# Reworking a nanobody against RusA

The target is the endodeoxyribonuclease RusA from Sphingomonadaceae.

Target sequence: MMEFSFTVPGVPVGKGRPRFVKATGRAYTPEKTASYESLIAYAASQAMRGAQPINAPIGIKVQAVFPIPASWTKKRKESAVWHTSKPDGDNILKALGDALNGIVWADDSQVARTSIAKVYGDVPGLHVFVEALGV

Starting nanobody, with residues in both chains counted sequentially from the first one shown: DVQLQESGGGSVQAGGSLTLSCTASGLISSLSVMGWYRQAPGKERELIATITSDGTTNYKDSVQGRFIITRDNTGDNTKSTVTLQMNRLKPEDTAVYYCNTFNKKTKKPTWGQGTRVTVSS

The predicted pose of the binder on its target:
Amino acid sequence: MMEFSFTVPGVPVGKGRPRFVKATGRAYTPEKTASYESLIAYAASQAMRGAQPINAPIGIKVQAVFPIPASWTKKRKESAVWHTSKPDGDNILKALGDALNGIVWADDSQVARTSIAKVYGDVPGLHVFVEALGV
Amino acid sequence: DVQLQESGGGSVQAGGSLTLSCTASGLISSLSVMGWYRQAPGKERELIATITSDGTTNYKDSVQGRFIITRDNTGDNTKSTVTLQMNRLKPEDTAVYYCNTFNKKTKKPTWGQGTRVTVSS
Repeated sequence: MMEFSFTVPGVPVGKGRPRFVKATGRAYTPEKTASYESLIAYAASQAMRGAQPINAPIGIKVQAVFPIPASWTKKRKESAVWHTSKPDGDNILKALGDALNGIVWADDSQVARTSIAKVYGDVPGLHVFVEALGV
Repeated sequence: DVQLQESGGGSVQAGGSLTLSCTASGLISSLSVMGWYRQAPGKERELIATITSDGTTNYKDSVQGRFIITRDNTGDNTKSTVTLQMNRLKPEDTAVYYCNTFNKKTKKPTWGQGTRVTVSS
């Protein structure tokens, strides 16, 4: 049974939606999203240590840690637990799913169980736990 | 394929500075993230700094404020250089330092051979 975890450094970023500029026909994707997906893939590839993508149903657990805003009062900082602002948790999961294709799994359709928590903390990052689900 | 060559390691007294360089050569246009790991004797390799193609940097807490990663893609299209400026070095910074990268097209990591840094008290 395979299970492992990895951490993506930096403030978590969610999947942005491609947009068209109708006047020019240009599509654009937020650079921040593409860069973050590259960082996810980078971290995951190191954690795989050369193993092939998992060929099984997969469960993942994700903790997204956001920095406590420096501008908040001391009282607000002390009560900061749950992050309830953008980016949305489903957009974080979408970025994670796309970034890990061909690295952790062949296709993110293999992910049968997911959970995500967004929290404030001192060290921003995305903590990902991956496990192959049983037969 | 991409090849990585580290340089700049050596011995220094505590409080001193060193600059590590990592030159990527070959098919560098697919490189999305470059980073520095270190491995102290008897320890696992640890990620200490990253830089993405858009210039975003991240640091491990133990080196934040002391180490600076920069990336230079100037010059010809066959080389890219990443630099790790290490300031106010401490004996616990003693390790072999590895640069590495991830090729987003091939989904394969590439590691350098490592460069040794020794910080004496």

Every structure and every verdict on binding below is computed; nothing has been measured.

1. Assessed S32L, M34F, T50W and F102Y together; the binder is predicted to underperform the parent, here the starting nanobody, by a large margin. In the parent, Ser32 and Met34 in CDR1 only graze target residues Ser38 and Tyr42. Thr50 in CDR2 rests against target Leu39 and Tyr42, while Phe102 in CDR3 covers target Ala41, Tyr42, Ser45 and Ile103. The mutant has no reliably predicted placement, so its new contacts cannot be read. Tryptophan is far larger than threonine, so crowding at position 50 is one possible cause, but four mutations arrive together and none can be singled out. The parent stays as it was.

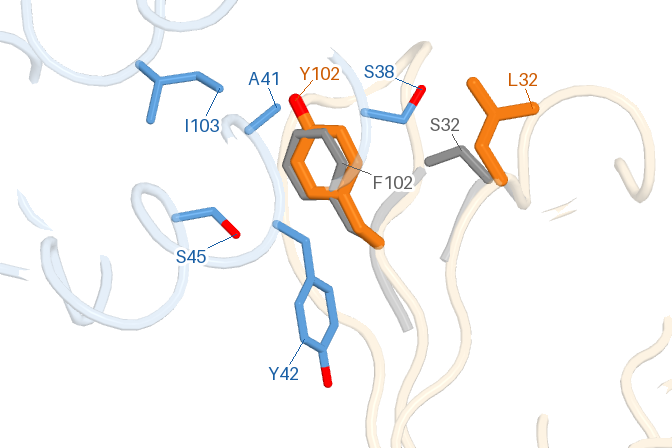
Close-up of S32L and F102Y, with the old side chains in gray, the new ones in orange and target residues Ser38, Ala41, Tyr42, Ser45 and Ile103 in blue. In every panel, a dashed line is a polar contact in that particular model; the text goes by what most predictions agree on, which may be fewer bonds.

2. Quick pass on S32D, T50V, D54G and N100D: the set seems to hurt predicted binding, by a clear but not extreme amount. Asp32 gains a hydrogen bond and packing with target Ser38. Val50 keeps Thr50's contacts with target Leu39 and Tyr42, and Asp100 keeps Asn100's hydrogen bonds to target Tyr42 and Gln46. The visible loss is in CDR2. Asp54 hydrogen-bonds to target Ser35 in the parent, whereas Gly54 has no side chain to do so, and the neighboring Thr52 loses its own bond to Ser35. That lost polar contact may explain the drop, though the mutations are not separated. The starting nanobody remains the parent.

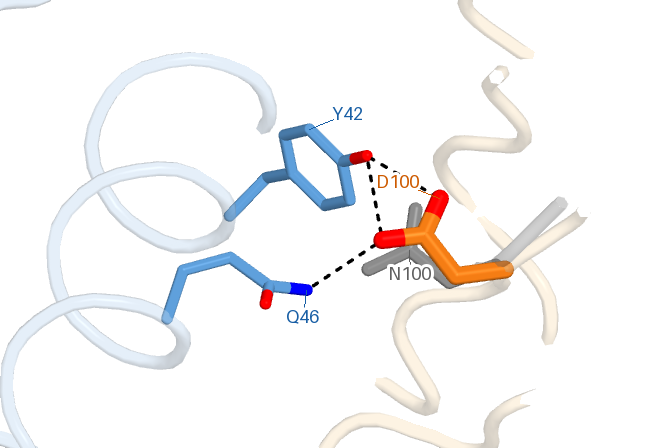
Close-up of N100D in CDR3, with target residues Tyr42 and Gln46.

3. Owing to N100T, the complex is predicted to strengthen, and by a clear step. Position 100 is in CDR3, facing target Tyr42 and Gln46. Asn100 hydrogen-bonds to both; Thr100 keeps the bond to Tyr42 and the packing against it, but gives up the one to Gln46. Elsewhere, the binder's Arg45 now hydrogen-bonds to the backbone of target Gln46, and its Leu47 packs on target Pro9. Arg45 also comes near target Arg49, a like charge that should not help. The gain may therefore come from these neighboring contacts more than from threonine itself. N100T is carried forward into the new parent.

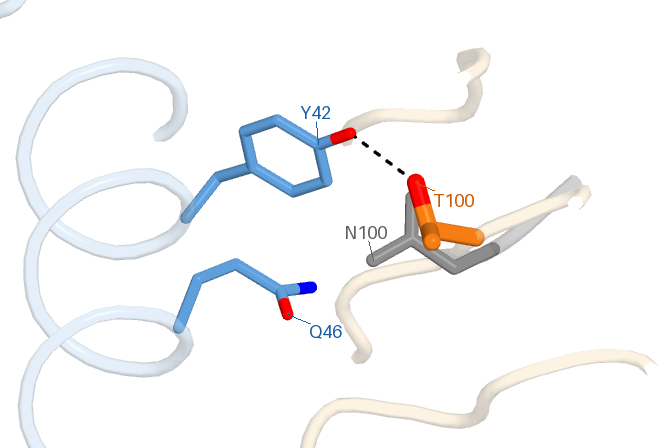
Close-up of N100T in CDR3, with target residues Tyr42 and Gln46.

4. Assessed T50V with T100L; the binder is predicted to underperform the parent badly. Thr50 packs on target Leu39 and Tyr42, and Thr100 both packs on Tyr42 and hydrogen-bonds to it. The model does not settle on a trustworthy arrangement for this mutant, so there are no new contacts to compare. Leucine's side chain cannot hydrogen-bond, so T100L must give up the polar link to Tyr42, which may matter here. Val50 held its usual contacts in mutant 2, but that does not clear it of blame. The parent keeps Thr50 and Thr100.

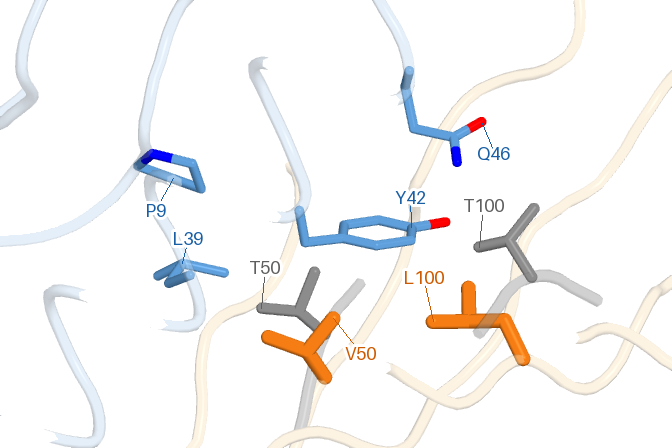
Close-up of T50V and T100L, with target residues Pro9, Leu39, Tyr42 and Gln46.

5. Quick pass on N58G with F102Y: the pair seems neutral for predicted binding. In CDR2, Asn58 packs on target Pro9, and Gly58 leaves only a light touch there. In CDR3, Tyr102 stays on target Ala41, Tyr42 and Ser45 but loses Ile103. Other binder residues shift as well: Thr50 reaches Pro9, Gln64 reaches target Val123 and Pro109 reaches target Gln46, while Thr52 loses its hydrogen bond to target Ser35. Asp54 also moves off target Glu31, which carries the same negative charge. These small gains and losses may simply cancel. The parent is unchanged.

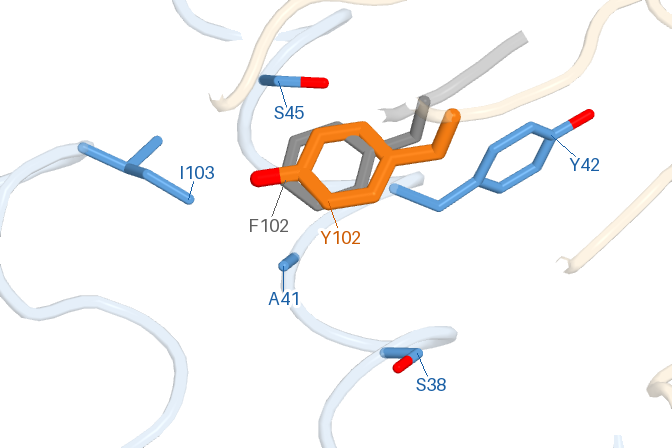
Close-up of F102Y in CDR3, with target residues Ser38, Ala41, Tyr42, Ser45 and Ile103.

6. Owing to T101L and F102Y, the complex is predicted to weaken severely. Both positions are in CDR3. Thr101 makes only marginal contact with target Tyr42 and Gln46, while Phe102 is buried against Ala41, Tyr42, Ser45 and Ile103. No dependable pose emerges for the mutant. Since F102Y was part of a neutral pair in mutant 5, suspicion leans toward the larger, greasier Leu101, but T101L is never tried alone and the contacts do not settle the matter. Neither mutation is kept.

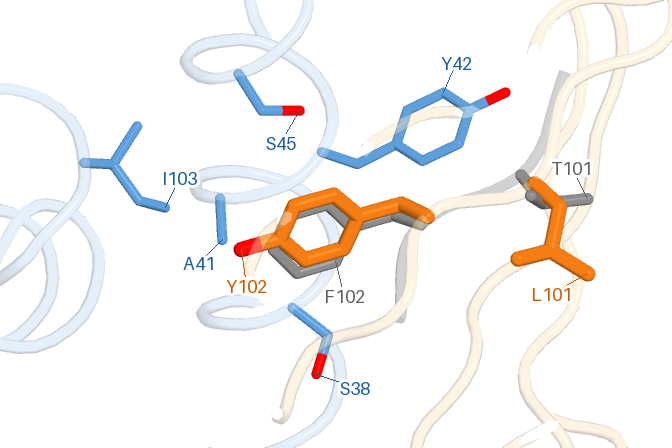
Close-up of T101L and F102Y, with target residues Ser38, Ala41, Tyr42, Ser45 and Ile103.

7. Assessed T50Y; the binder is predicted to fall far below the parent. This mutation stands alone, so the result belongs to it. Thr50 packs on target Leu39 and Tyr42. Tyr50 still packs on Leu39 and adds packing on target Pro9 and a hydrogen bond to its backbone, but it leaves Tyr42. Two bonds made by other binder residues also vanish: Arg45 to the backbone of target Gln46, and Thr52 to target Ser35. The likely reason is size, with the bulky ring disturbing its surroundings more than its new contacts repay. Thr50 stays in the parent.

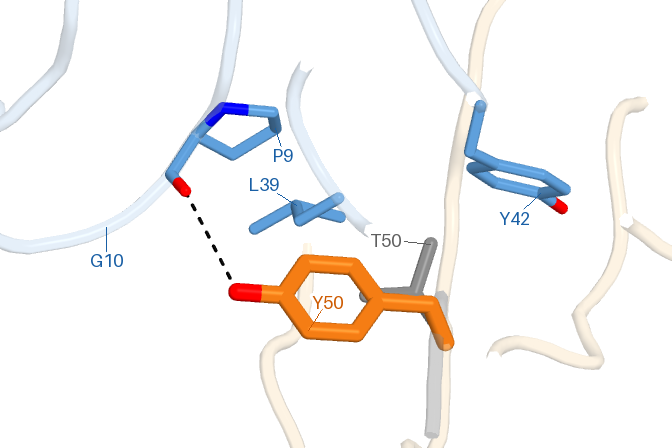
Close-up of T50Y in CDR2, with target residues Pro9, Gly10, Leu39 and Tyr42.

8. Quick pass on F102W with P109E: the pair seems to help predicted binding, by a clear step. Both sit in CDR3. Trp102 keeps all of Phe102's contacts, with target Ala41, Tyr42, Ser45 and Ile103, and adds Ser38. Glu109 is less engaged than Pro109 was, only skimming target Ser45 and Gln46. In CDR2, Thr52 and Asp54 lose their hydrogen bonds to target Ser35, though Thr52 now packs on Leu39 and Asp54 is no longer crowded by the like charge of Glu31. The wider aromatic surface of tryptophan may account for the gain, but the pair is not separated. Both mutations enter the new parent.

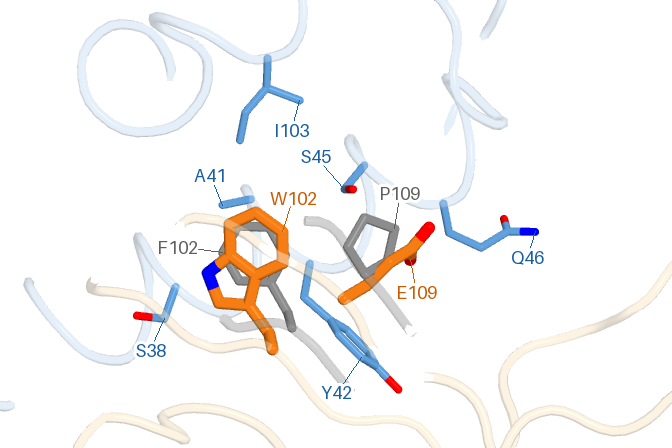
Close-up of F102W and P109E, with target residues Ser38, Ala41, Tyr42, Ser45, Gln46 and Ile103.

9. Owing to M34F, T100N, N103D and E109V, the complex is again predicted to strengthen clearly. Phe34 in CDR1 touches target Tyr42 lightly. In CDR3, Asn100 keeps the contacts with Tyr42 and recovers the hydrogen bond to Gln46, Asp103 has no lasting target contact, and Val109 stays at the edge near Tyr42, Ser45 and Gln46. Among unchanged residues, Tyr37 trades packing for a hydrogen bond to Gln46, while Ser53 and the backbone of Asp54 both hydrogen-bond to target Ser35. The added polar contacts may help, but no single mutation can claim the result. All four are carried forward.

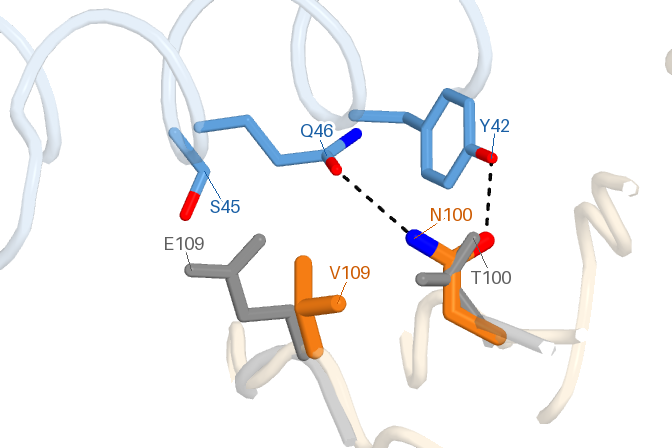
Close-up of T100N and E109V, with target residues Tyr42, Ser45 and Gln46.

10. Assessed N58T; the binder is predicted to perform like the parent. Position 58 is in CDR2, at the edge of the interface beside target Pro9. Asn58 packs on that proline, and Thr58 does the same. Both side chains are modest in size and polar, so it is reasonable that one substitutes for the other. The parent keeps Asn58.

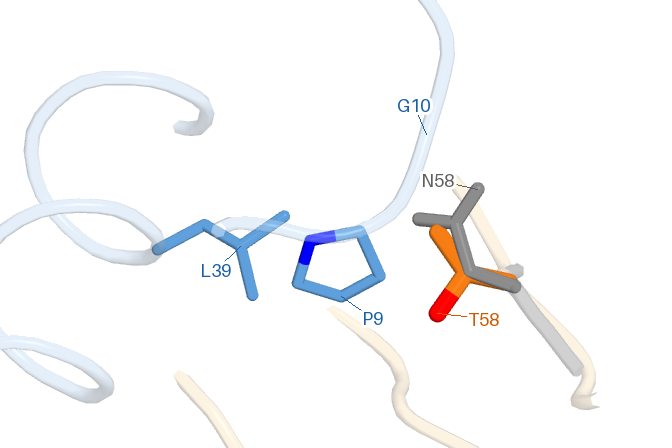
Close-up of N58T in CDR2, with target residues Pro9, Gly10 and Leu39.

11. Quick pass on V33I with K104L: the pair seems to hurt predicted binding greatly. Yet the mutated residues keep their own contacts. Ile33 in CDR1 still packs on target Ser38, Leu39 and Tyr42, and Leu104 in CDR3 brushes Ser38 just as Lys104 did. The losses lie nearby: Thr50 and Thr52 come away from Leu39, and Asn100 drops its hydrogen bond to Gln46. Isoleucine is slightly larger than valine and might push its neighbors aside, but the contacts do not fully explain so large a fall. Val33 and Lys104 remain.

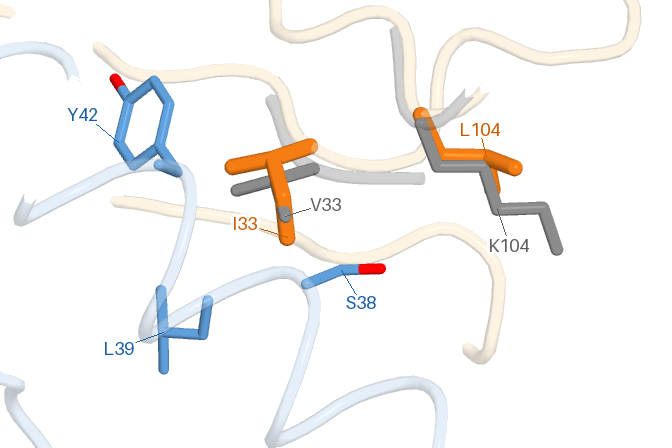
Close-up of V33I and K104L, with target residues Ser38, Leu39 and Tyr42.

12. Owing to G35L and T52A, the complex is predicted to weaken drastically. Gly35 in CDR1 lies close to target Tyr42 with only slight contact, and Thr52 in CDR2 packs on target Leu39. The mutant's placement is too uncertain to interpret. Leucine puts a sizeable side chain where glycine has none, so a clash is plausible, but T52A also trims a contacting residue and the two are not tested apart. The parent is retained.

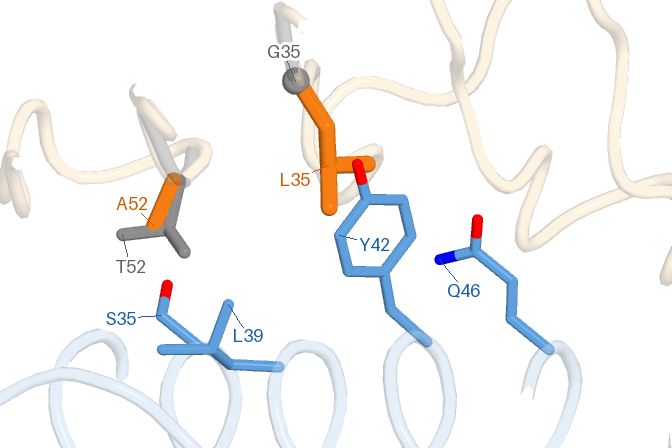
Close-up of G35L and T52A, with the mutant laid onto the earlier design's pose and target residues Ser35, Leu39, Tyr42 and Gln46.

13. Assessed S32D, S53R, N100G and W102L; the binder is predicted to underperform the parent by a wide margin. Asp32 keeps Ser32's hydrogen bond to target Ser38 and adds packing. The other three give ground: Arg53 loses Ser53's bond to target Ser35, Gly100 keeps only a backbone hydrogen bond to Tyr42, and Leu102 no longer reaches Ser45 or Ile103. Leu47 gains packing on target Pro9, which evidently does not compensate. Losing both polar and aromatic side chains in CDR3 is a plausible cause, though the shares cannot be divided. None of the four is kept.

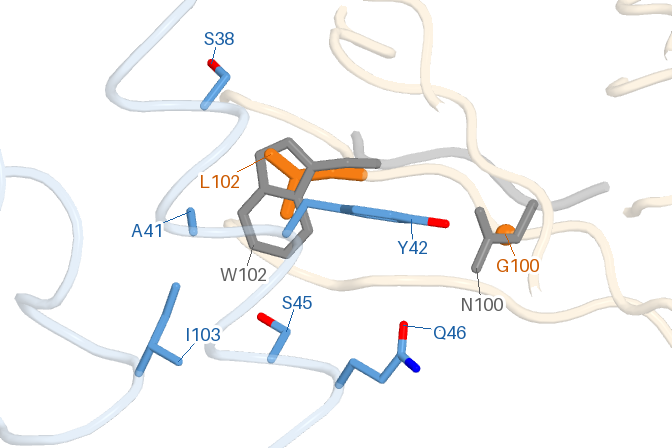
Close-up of N100G and W102L, with target residues Ser38, Ala41, Tyr42, Ser45, Gln46 and Ile103.

14. Quick pass on V33L: it seems to hurt predicted binding, clearly though not drastically. Val33 packs on target Ser38, Leu39 and Tyr42. Leu33 holds on to Leu39 and Tyr42 but loses Ser38, and Thr52 also comes away from Leu39. Both residues are greasy, so the difference is probably one of size, with the larger leucine suiting this spot less well. Val33 stays.

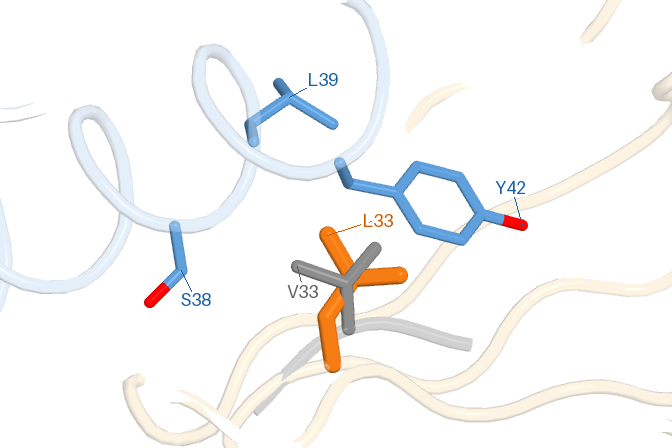
Close-up of V33L in CDR1, with target residues Ser38, Leu39 and Tyr42.

15. Owing to G35P, D54N, N58H and N100R, the complex is predicted to weaken very strongly. In the parent, Gly35 skims target Tyr42, Asp54 packs on target Glu31 and Ser35, Asn58 packs on Pro9, and Asn100 hydrogen-bonds to Tyr42 and Gln46. The prediction gives no firm pose, so the fate of these contacts is unknown. Arginine is much larger than asparagine and carries a charge, which may suit position 100 poorly, but nothing here isolates it. The parent stands.

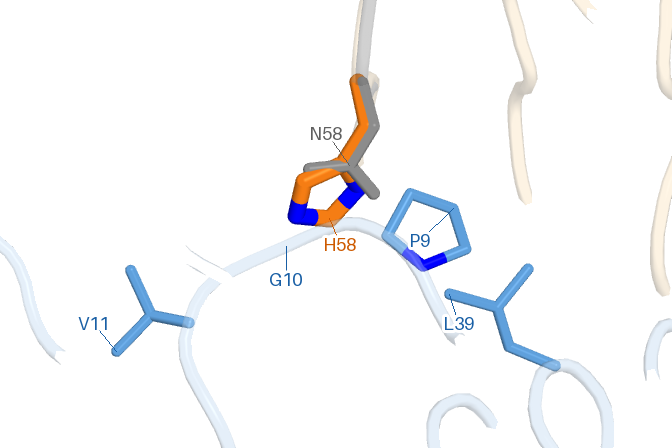
Close-up of N58H, with the mutant laid onto the earlier design's pose and target residues Pro9, Gly10, Val11 and Leu39.

The overall best is mutant 9, predicted to bind far better than the starting nanobody. It differs from it by M34F, F102W, N103D and P109V; position 100 has returned to asparagine.

Final nanobody: DVQLQESGGGSVQAGGSLTLSCTASGLISSLSVFGWYRQAPGKERELIATITSDGTTNYKDSVQGRFIITRDNTGDNTKSTVTLQMNRLKPEDTAVYYCNTWDKKTKKVTWGQGTRVTVSS

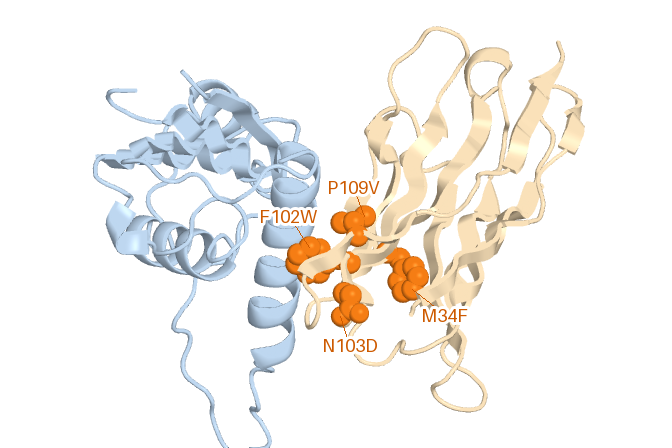
The whole final complex, with the target in pale blue, the binder in pale orange and the side chains that differ from the start as orange spheres.

What does this target want from a binder? The predictions favor a broad aromatic at position 102, lying over target Ser38, Ala41, Tyr42, Ser45 and Ile103. Tryptophan appears in the best design, tyrosine in a neutral pair, and leucine only in a failed set. Position 100 favors a small polar residue, asparagine or threonine, that can hydrogen-bond to Tyr42; leucine, glycine and arginine all appear in sets that fail badly.

Against Leu39 and its surroundings, compact side chains do best. Keep Thr50, since tyrosine alone is predicted to be very costly, and keep Val33, since leucine alone is worse and isoleucine falls within a failed pair. Gly35 is best left alone: leucine and proline both occur in failed sets, though neither is tested by itself. Around Ser35, polar contacts from Ser53 and Asp54 accompany the best design, but their individual worth is unproven. Position 58, beside Pro9, is more forgiving, with threonine as good as asparagine. Above all, avoid adding bulk where the binder already fits closely, and do not assume that one new contact will pay for several lost around it.